# An antibody Fv against a Streptomyces TetR family regulator

The target was a TetR family transcriptional regulator C-terminal domain-containing protein from Streptomyces.

Target sequence: MNAGQIEILEDVERPGIERVRALLARVIEGEFEHREDGHSIGCLTVNTTVELAARDPEAAALLERDLATRLAMLRTAIRSGQQDGDITTRRSADALARYVNAVIGGMRISAQGGADRATLESIAETALDALTVR

Starting Fv, numbered sequentially along each chain: VH: EVQLVESGGGLVQPGGSLRLSCAASGFSIKLIYIHWVRQAPGKGLEWVASIIKALSSTYYADSVKGRFTISADTSKNTAYLQMNSLRAEDTAVYYCARMLNESSGSSGFGYWGQGTLVTVSS VL: DIQMTQSPSSLSASVGDRVTITCRASQSISKYLAWYQQKPGKAPKLLIYSADKLQSGVPSRFSGSRSGTDFTLTISSLQPEDFATYYCQQLRYTYYTFGQGTKVEIK

Structure prediction before any mutation:
Amino acid sequence: MNAGQIEILEDVERPGIERVRALLARVIEGEFEHREDGHSIGCLTVNTTVELAARDPEAAALLERDLATRLAMLRTAIRSGQQDGDITTRRSADALARYVNAVIGGMRISAQGGADRATLESIAETALDALTVR
Amino acid sequence: EVQLVESGGGLVQPGGSLRLSCAASGFSIKLIYIHWVRQAPGKGLEWVASIIKALSSTYYADSVKGRFTISADTSKNTAYLQMNSLRAEDTAVYYCARMLNESSGSSGFGYWGQGTLVTVSS
Amino acid sequence: DIQMTQSPSSLSASVGDRVTITCRASQSISKYLAWYQQKPGKAPKLLIYSADKLQSGVPSRFSGSRSGTDFTLTISSLQPEDFATYYCQQLRYTYYTFGQGTKVEIK
Repeated sequence: MNAGQIEILEDVERPGIERVRALLARVIEGEFEHREDGHSIGCLTVNTTVELAARDPEAAALLERDLATRLAMLRTAIRSGQQDGDITTRRSADALARYVNAVIGGMRISAQGGADRATLESIAETALDALTVR
Repeated sequence: EVQLVESGGGLVQPGGSLRLSCAASGFSIKLIYIHWVRQAPGKGLEWVASIIKALSSTYYADSVKGRFTISADTSKNTAYLQMNSLRAEDTAVYYCARMLNESSGSSGFGYWGQGTLVTVSS
Repeated sequence: DIQMTQSPSSLSASVGDRVTITCRASQSISKYLAWYQQKPGKAPKLLIYSADKLQSGVPSRFSGSRSGTDFTLTISSLQPEDFATYYCQQLRYTYYTFGQGTKVEIK
């Protein structure tokens, strides 16, 4: 998780749902910036990283730490939104954080598999619908 | 390239209605805030309304709340400002605008349309 | 409701002068302030965002600074093309309040 993503989630003055929206928008921006730099390389990067982690215990530990950090920050932002009434309380903050993380992973796999910006935006919109109170 | 083009301005009588359009190109409005800002002749800038379709959220200045409705049609990549019960003080150039950075709500309005004039007069 | 008090309302200056415009927020807005330049008949142009970040393509003679709730736009050496009206804007809270503007006239 990069410095820009951390800044978004730590902006406690913004509603929790807005922090999640901004994070999803940043992920989409990042995927299409990478395409402009190196088109075909992105298609194999996620698979290569997963296979390396399976063979290198040090790499696996770093990835687990990064995941734990991301989930903790997402959980905090989502809890804030639940407390303020802009994120649903029908599921725990931890469950919603894991859901958002899974959505981000799926968006990255889809983008590296050739999905266009409109497709990623539709996925993000659907995820936000799942989090919002209705 | 990011562009915003307003249309629909014109002369209208007090109490009348008008709908402005903001056609966006070079980006999708689906996850993005679109803002309306107006400027009365010889006066300063006044924020009017904002929409983000992805969150089904709309925001209005107190001066227009209840009279103006902001909406978006993502299939046309266009935002709209429906202005009802127009008053003389609504006379202004109306701009649509977007944040410089799509993922930030605090980076300033980096992209503006050319503006469309609304004149409310008998 | 956040008020943005901009001063002065107008000023006259000569080419080459250092010009300072201030904007005061009625409460904390953190760094979330932008500065715009507007020439007659044109849309506003973003100069500075996040209090002190220079927008791409804006000359380096423009700079912004923050001290608490006080924000300053500085033009280090005024040029003929800098006569315009300047606005500050808070972006911390939804209603995106603008200052009332400062008209800079070249003598």

All structures and changes in binding described here were predicted by computer, and none was measured in the laboratory.

## The heavy-chain loops and neighboring light-chain sites

Trial 1 introduced VH K30Y + VH E102L, and the predicted effect on affinity was strongly detrimental. VH K30 had rested against target E125, while VH E102 had lain against the like-charged target E29. Removing that repulsion might have seemed attractive, but the double mutant could not be placed reliably, and neither mutation could be blamed alone.

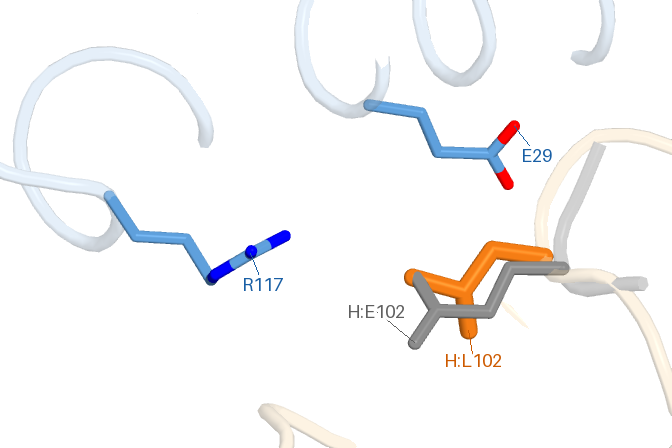
VH E102L near target E29 and R117, with the old side chain in gray, the new one in orange and target residues in blue. Throughout, dashed lines are the polar contacts of just the one model drawn; a bond that most other predictions lack is treated as absent in the text.

In trial 2, VH G105R + VL Y32F gave what was probably a much worse binder. VH G105 had only grazed target R14, as VL Y32 had target D11. An arginine beside R14 could have been repelled, although the lack of a dependable model left this untested.

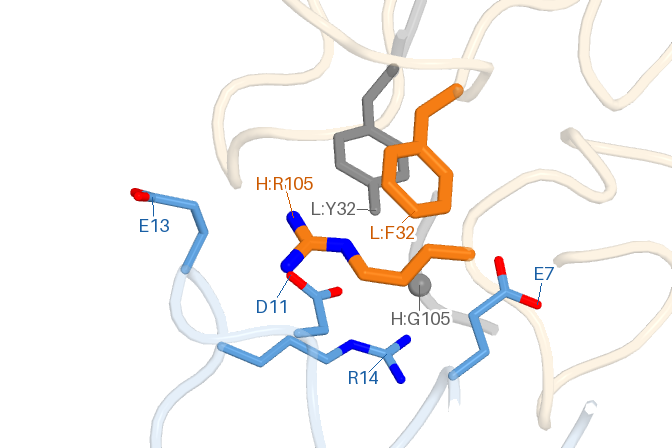
VH G105R + VL Y32F, shown with target E7, D11, E13 and R14.

Modeling of trial 3 suggested that, with VH Y33F + VL L91I, the binder lost much of its affinity. VH Y33 had packed against target E18 and hydrogen-bonded to it, and VL L91 had made a backbone hydrogen bond with target R14. Phenylalanine lacks the hydroxyl needed for the first bond, but the variant had no clear binding mode, and the isoleucine could equally have been responsible.

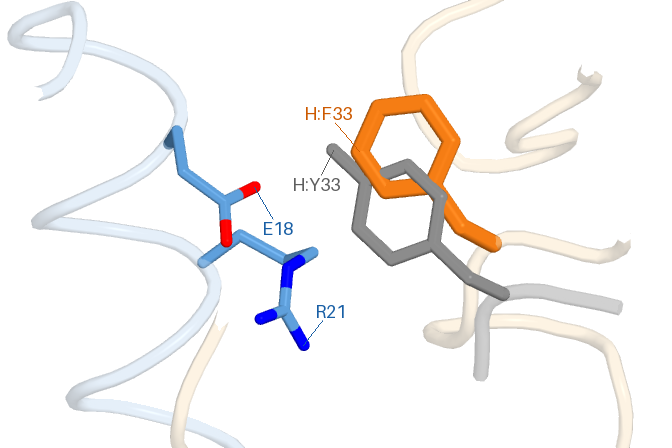
VH Y33F beside target E18 and R21.

Trial 4, VH L55N + VH G105P, was predicted to bind far more loosely than the incumbent, still the starting design. VH L55 had packed against target R21 and L128, a greasy surface less suited to asparagine. Proline would also have constrained CDR-H3 near target R14. Either might explain why no convincing complex emerged.

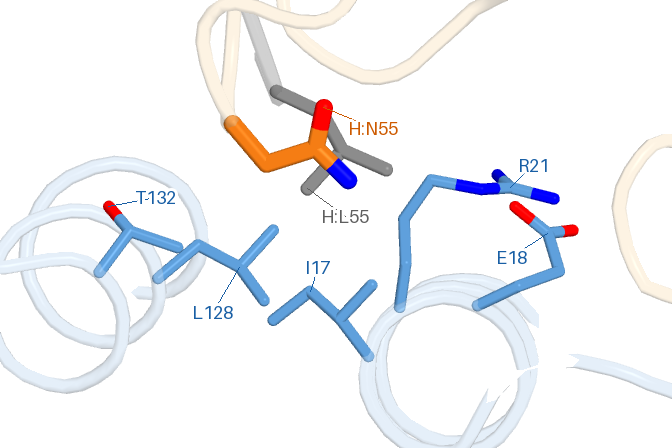
VH L55N among target I17, E18, R21 and L128.

For VH S28N + VH L31D, in trial 5, the expected effect was again severely detrimental. VH S28 had hydrogen-bonded to target E121, while VH L31 had packed on target E121 and A124 and made a backbone hydrogen bond with R21. The mutant's position was uncertain, but an aspartate would plausibly have been unwelcome among the target's glutamates.

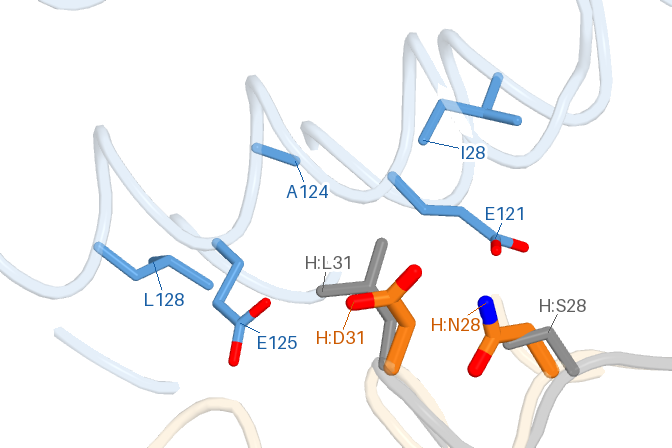
VH S28N + VH L31D laid onto the earlier design's pose, near target E121, A124, E125 and L128.

Trial 6 made the single mutation VH I52M, probably producing a far poorer binder. The isoleucine had packed against target R21, and with methionine no trustworthy arrangement was found. Hydrophobicity alone apparently did not suffice, perhaps because the compact, branched shape mattered.

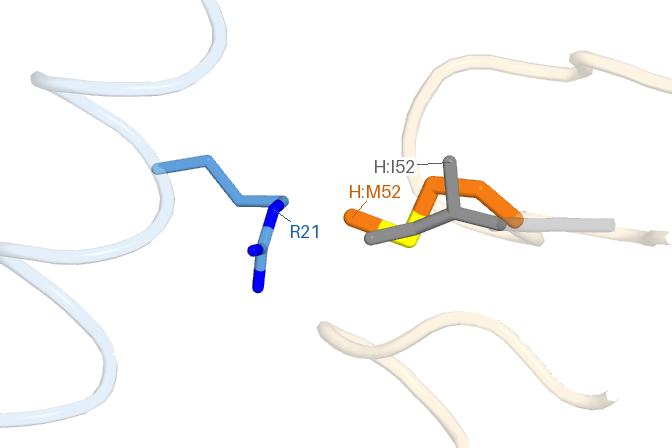
VH I52M next to target R21.

In trial 7, modeling indicated that VL Y32L + VL L91G left affinity about the same, and the incumbent was kept. The faint contact of VL position 32 with target D11 disappeared, as did the backbone bond from VL position 91 to target R14. Meanwhile, VL Y93 settled against target P15 and E18, which may have compensated.

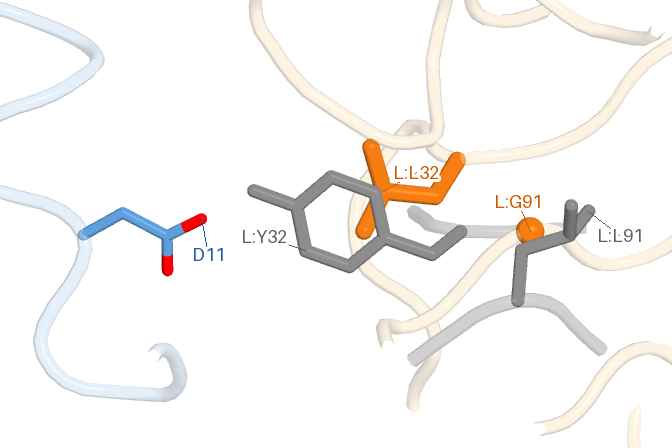
VL Y32L + VL L91G, shown with target D11.

Trial 8, VH A54S, was predicted to bind more weakly than the incumbent. The alanine had just brushed target L128, and the serine variant could not be positioned with confidence. A hydroxyl may have suited this nonpolar spot poorly, though so marginal a contact explained little.

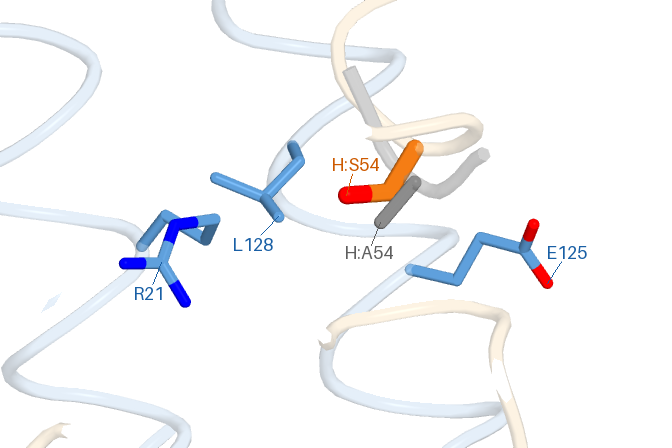
VH A54S near target R21, E125 and L128.

## Around the target's D11–P15 loop

Trial 9 combined VH G105H + VL Y32K, with a beneficial predicted effect on affinity. Where glycine had scarcely reached target R14, VH H105 packed against R14 and E18 and hydrogen-bonded to E18. VL K32 turned a glancing contact with target D11 into a salt bridge.

Elsewhere, VH L31 gained packing on target E125, VH L55 reached target I17, and VH E102 made a backbone hydrogen bond with target R21. The VH S28 bond to target E121 and the VL K31 salt bridge with target E7 were lost. Both new side chains suited their acidic partners, so the credit could not be divided. This variant became the incumbent.

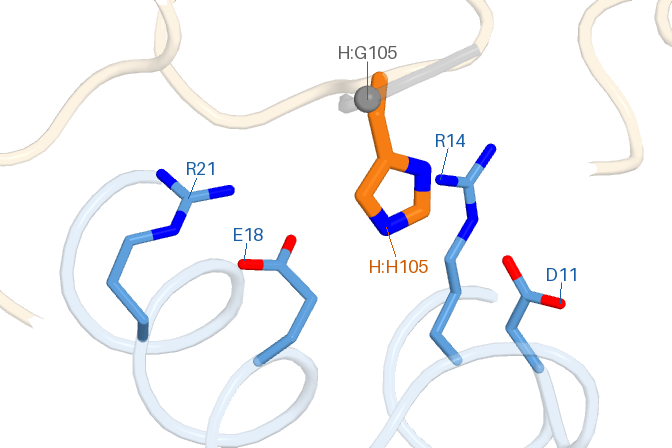
VH G105H among target D11, R14, E18 and R21.

In trial 10, VH H105S + VL Y96R yielded a probably worse binder. Serine still packed on target R14 and found a hydrogen bond to D11, but it relinquished E18. VL Y96 had hydrogen-bonded to target R14, whereas arginine, a poor partner for another positive charge, made no lasting contact. VH E102 also exchanged its backbone bond to target R21 for a salt bridge, and VH S103 left target A25.

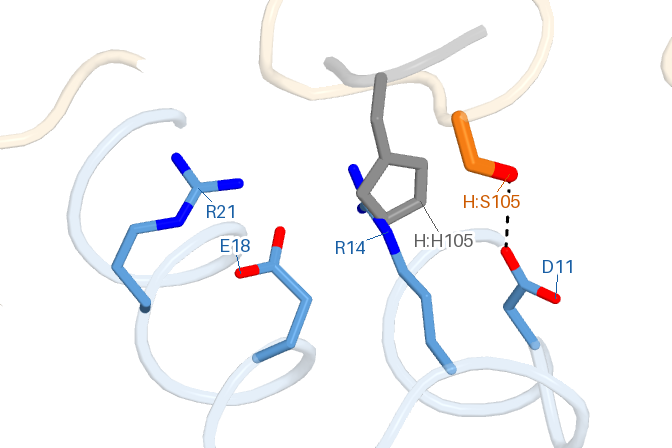
VH H105S, shown with target D11, R14, E18 and R21.

Modeling of trial 11 suggested that, upon VL T94Y, the binder gained affinity. Threonine had made only slight contact with target R14, but tyrosine packed against both R14 and P15. An aromatic ring offers a broad face to arginine and proline, which likely accounted for the gain. The mutation joined the incumbent.

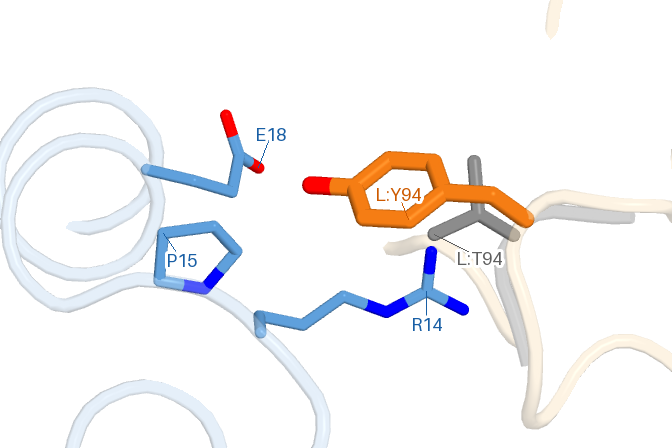
VL T94Y against target R14 and P15, with E18 nearby.

Trial 12 tested VL L91I alone, and binding was predicted to be far looser than the incumbent's. The backbone hydrogen bond to target R14 persisted, so the contacts did not explain the loss. Since glycine had been tolerated in trial 7, albeit with a second mutation, isoleucine's branching near the backbone may have strained CDR-L3.

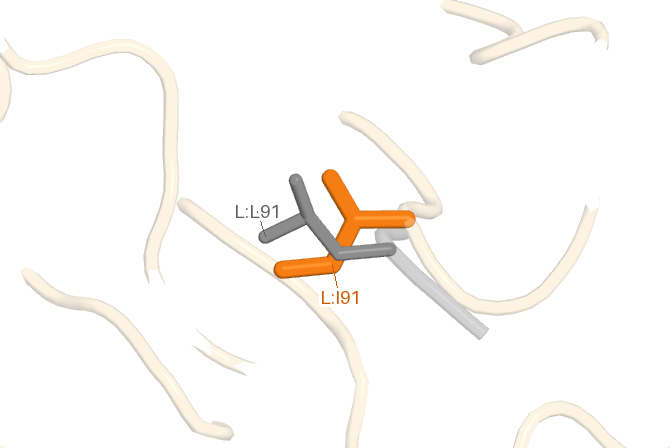
VL L91I, with no target residue close enough to be drawn.

The computed effect of VH H105Y, in trial 13, was strongly detrimental. Tyrosine kept the packing on target R14, added packing on I8, E18 and A22, and hydrogen-bonded to E18, including its backbone. However, it lacked the hydrogen bond that histidine made to target R14 in the incumbent. That loss, or crowding by the larger ring, may have outweighed the added contacts.

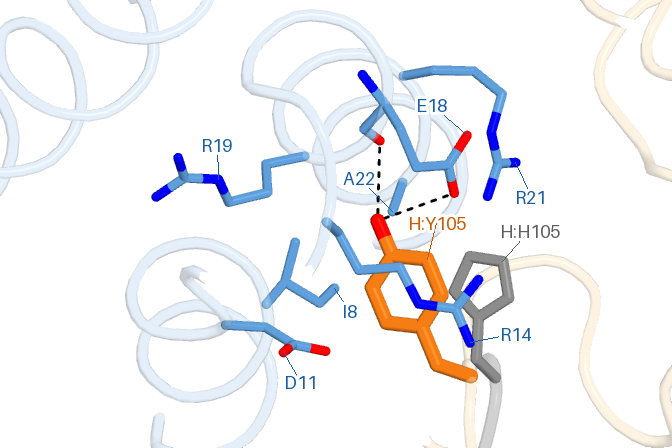
VH H105Y among target I8, R14, E18 and A22.

Trial 14, VL K32Y + VL Y94D, probably made the binder worse. The restored VL Y32 hydrogen-bonded to target E7 in place of the salt bridge with D11. VL D94 formed a salt bridge with target R14 but gave up the ring's packing on R14 and P15. VL Y93 also lost contact with target E13, and VL Y96 its bond to R14. The new charge pair apparently did not repay these combined losses.

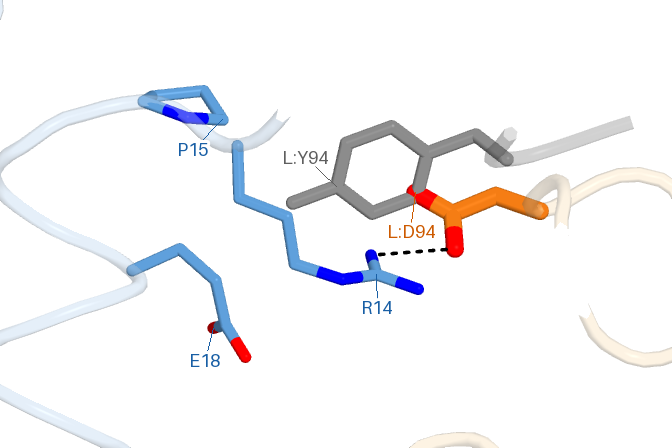
VL Y94D beside target R14, P15 and E18.

## The helical face and the loop at its edge

In trial 15, modeling suggested that VH S106G cost the binder a great deal of affinity. Serine had only skimmed target E7, and glycine made no stable contact. Nearby, VH S103 lost its packing on target A25 and a hydrogen bond to E29, while VH E102 lost its backbone bond to target R21. Salt bridges appeared from VH K30 to target E125 and from VH E102 to target R21, without rescuing the design. Glycine may have loosened the conformation of CDR-H3.

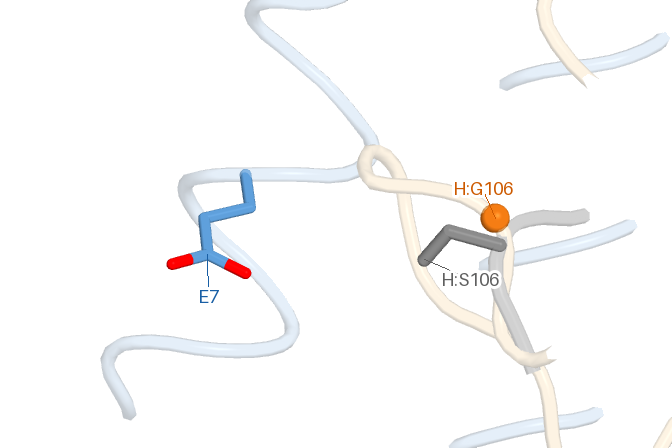
VH S106G near target E7.

Trial 16, VH L31V, was expected to bind much less tightly than the incumbent. Leucine had packed against target E121 and E125 while its backbone bonded to R21, and the valine variant had no reliable placement. Like the aspartate of trial 5, valine was shorter and may have failed to reach across this surface.

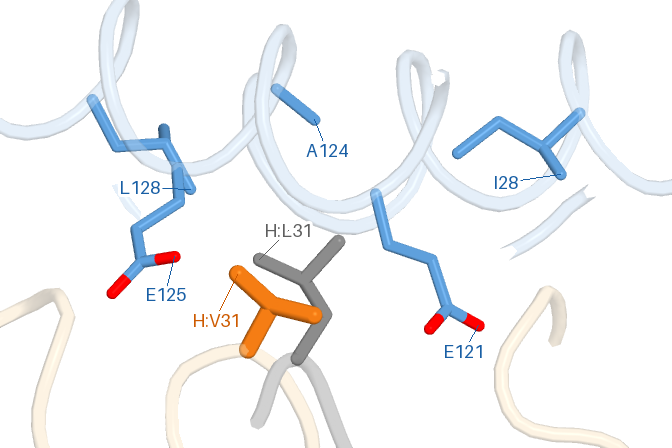
VH L31V, shown with target I28, E121, A124, E125 and L128.

Trial 17 paired VH I52Q + VL R92N, and the predicted effect was markedly detrimental. Glutamine still packed on target R21. VL R92, however, had provided packing and a salt bridge at target E13 and a backbone bond to R14, whereas asparagine hardly reached E13. CDR-H3 contacts also shifted at target R21, A25 and E29. The lost charge pair was a plausible cause, but trial 6 had shown that VH position 52 was sensitive too.

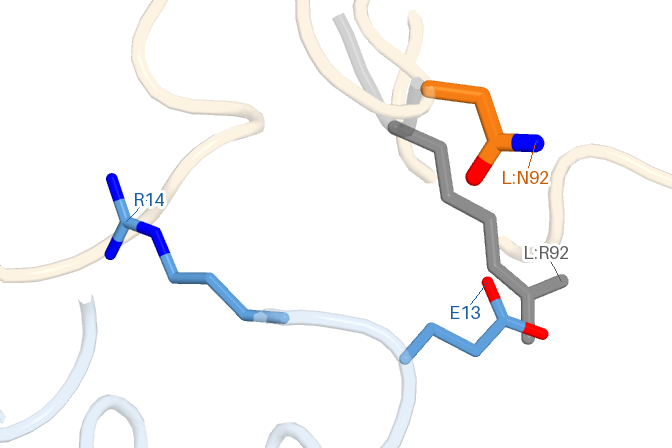
VL R92N beside target E13 and R14.

## The interface as a whole

The best design carried VH G105H + VL Y32K + VL T94Y. It was predicted to bind far better than the starting Fv, with moderate confidence in the modeled interface.

Final sequence: VH: EVQLVESGGGLVQPGGSLRLSCAASGFSIKLIYIHWVRQAPGKGLEWVASIIKALSSTYYADSVKGRFTISADTSKNTAYLQMNSLRAEDTAVYYCARMLNESSHSSGFGYWGQGTLVTVSS VL: DIQMTQSPSSLSASVGDRVTITCRASQSISKKLAWYQQKPGKAPKLLIYSADKLQSGVPSRFSGSRSGTDFTLTISSLQPEDFATYYCQQLRYYYYTFGQGTKVEIK

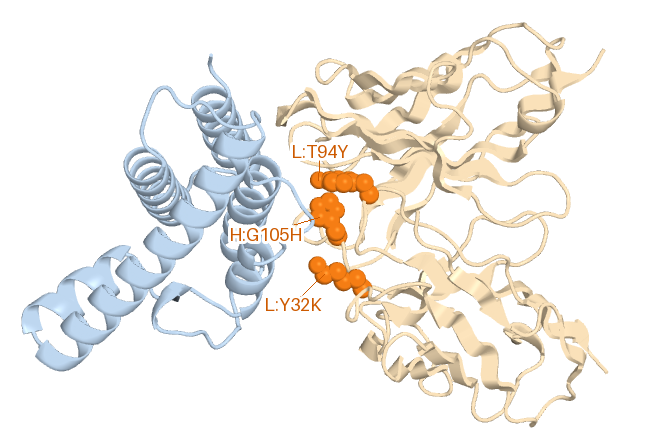
The final complex, with the target in pale blue, the binder in pale orange and side chains that differ from the start as orange spheres.

The predictions favored a binder that surrounded target R14 and supplied positive charges to the acidic residues beside it. VL K32 paired with target D11, and VL R92 with target E13. Target R14 took packing from aromatic VL Y94, which also covered P15, and hydrogen bonds from VL Y96 and the backbones of VL L91 and R92. At VH position 105, a medium-sized polar ring able to bond to both target R14 and E18 was preferred, with VH Y33 also bonding to E18.

On the helices, the models favored nonpolar side chains of particular shapes: VH I52 on target R21, VH L55 across target I17, R21 and L128, and VH L31 on target E121 and E125. They also favored keeping VH A54 and VH S106, along with the CDR-H3 arrangement that held VH E102 and S103 against target R21, A25, R26 and E29.

Even conservative mutations were disfavored at VH L31, VH I52 and VL L91, as was tyrosine at VH position 105. Extra contacts or salt bridges were no assurance of better predicted binding when they came at the expense of the existing packing and hydrogen bonds.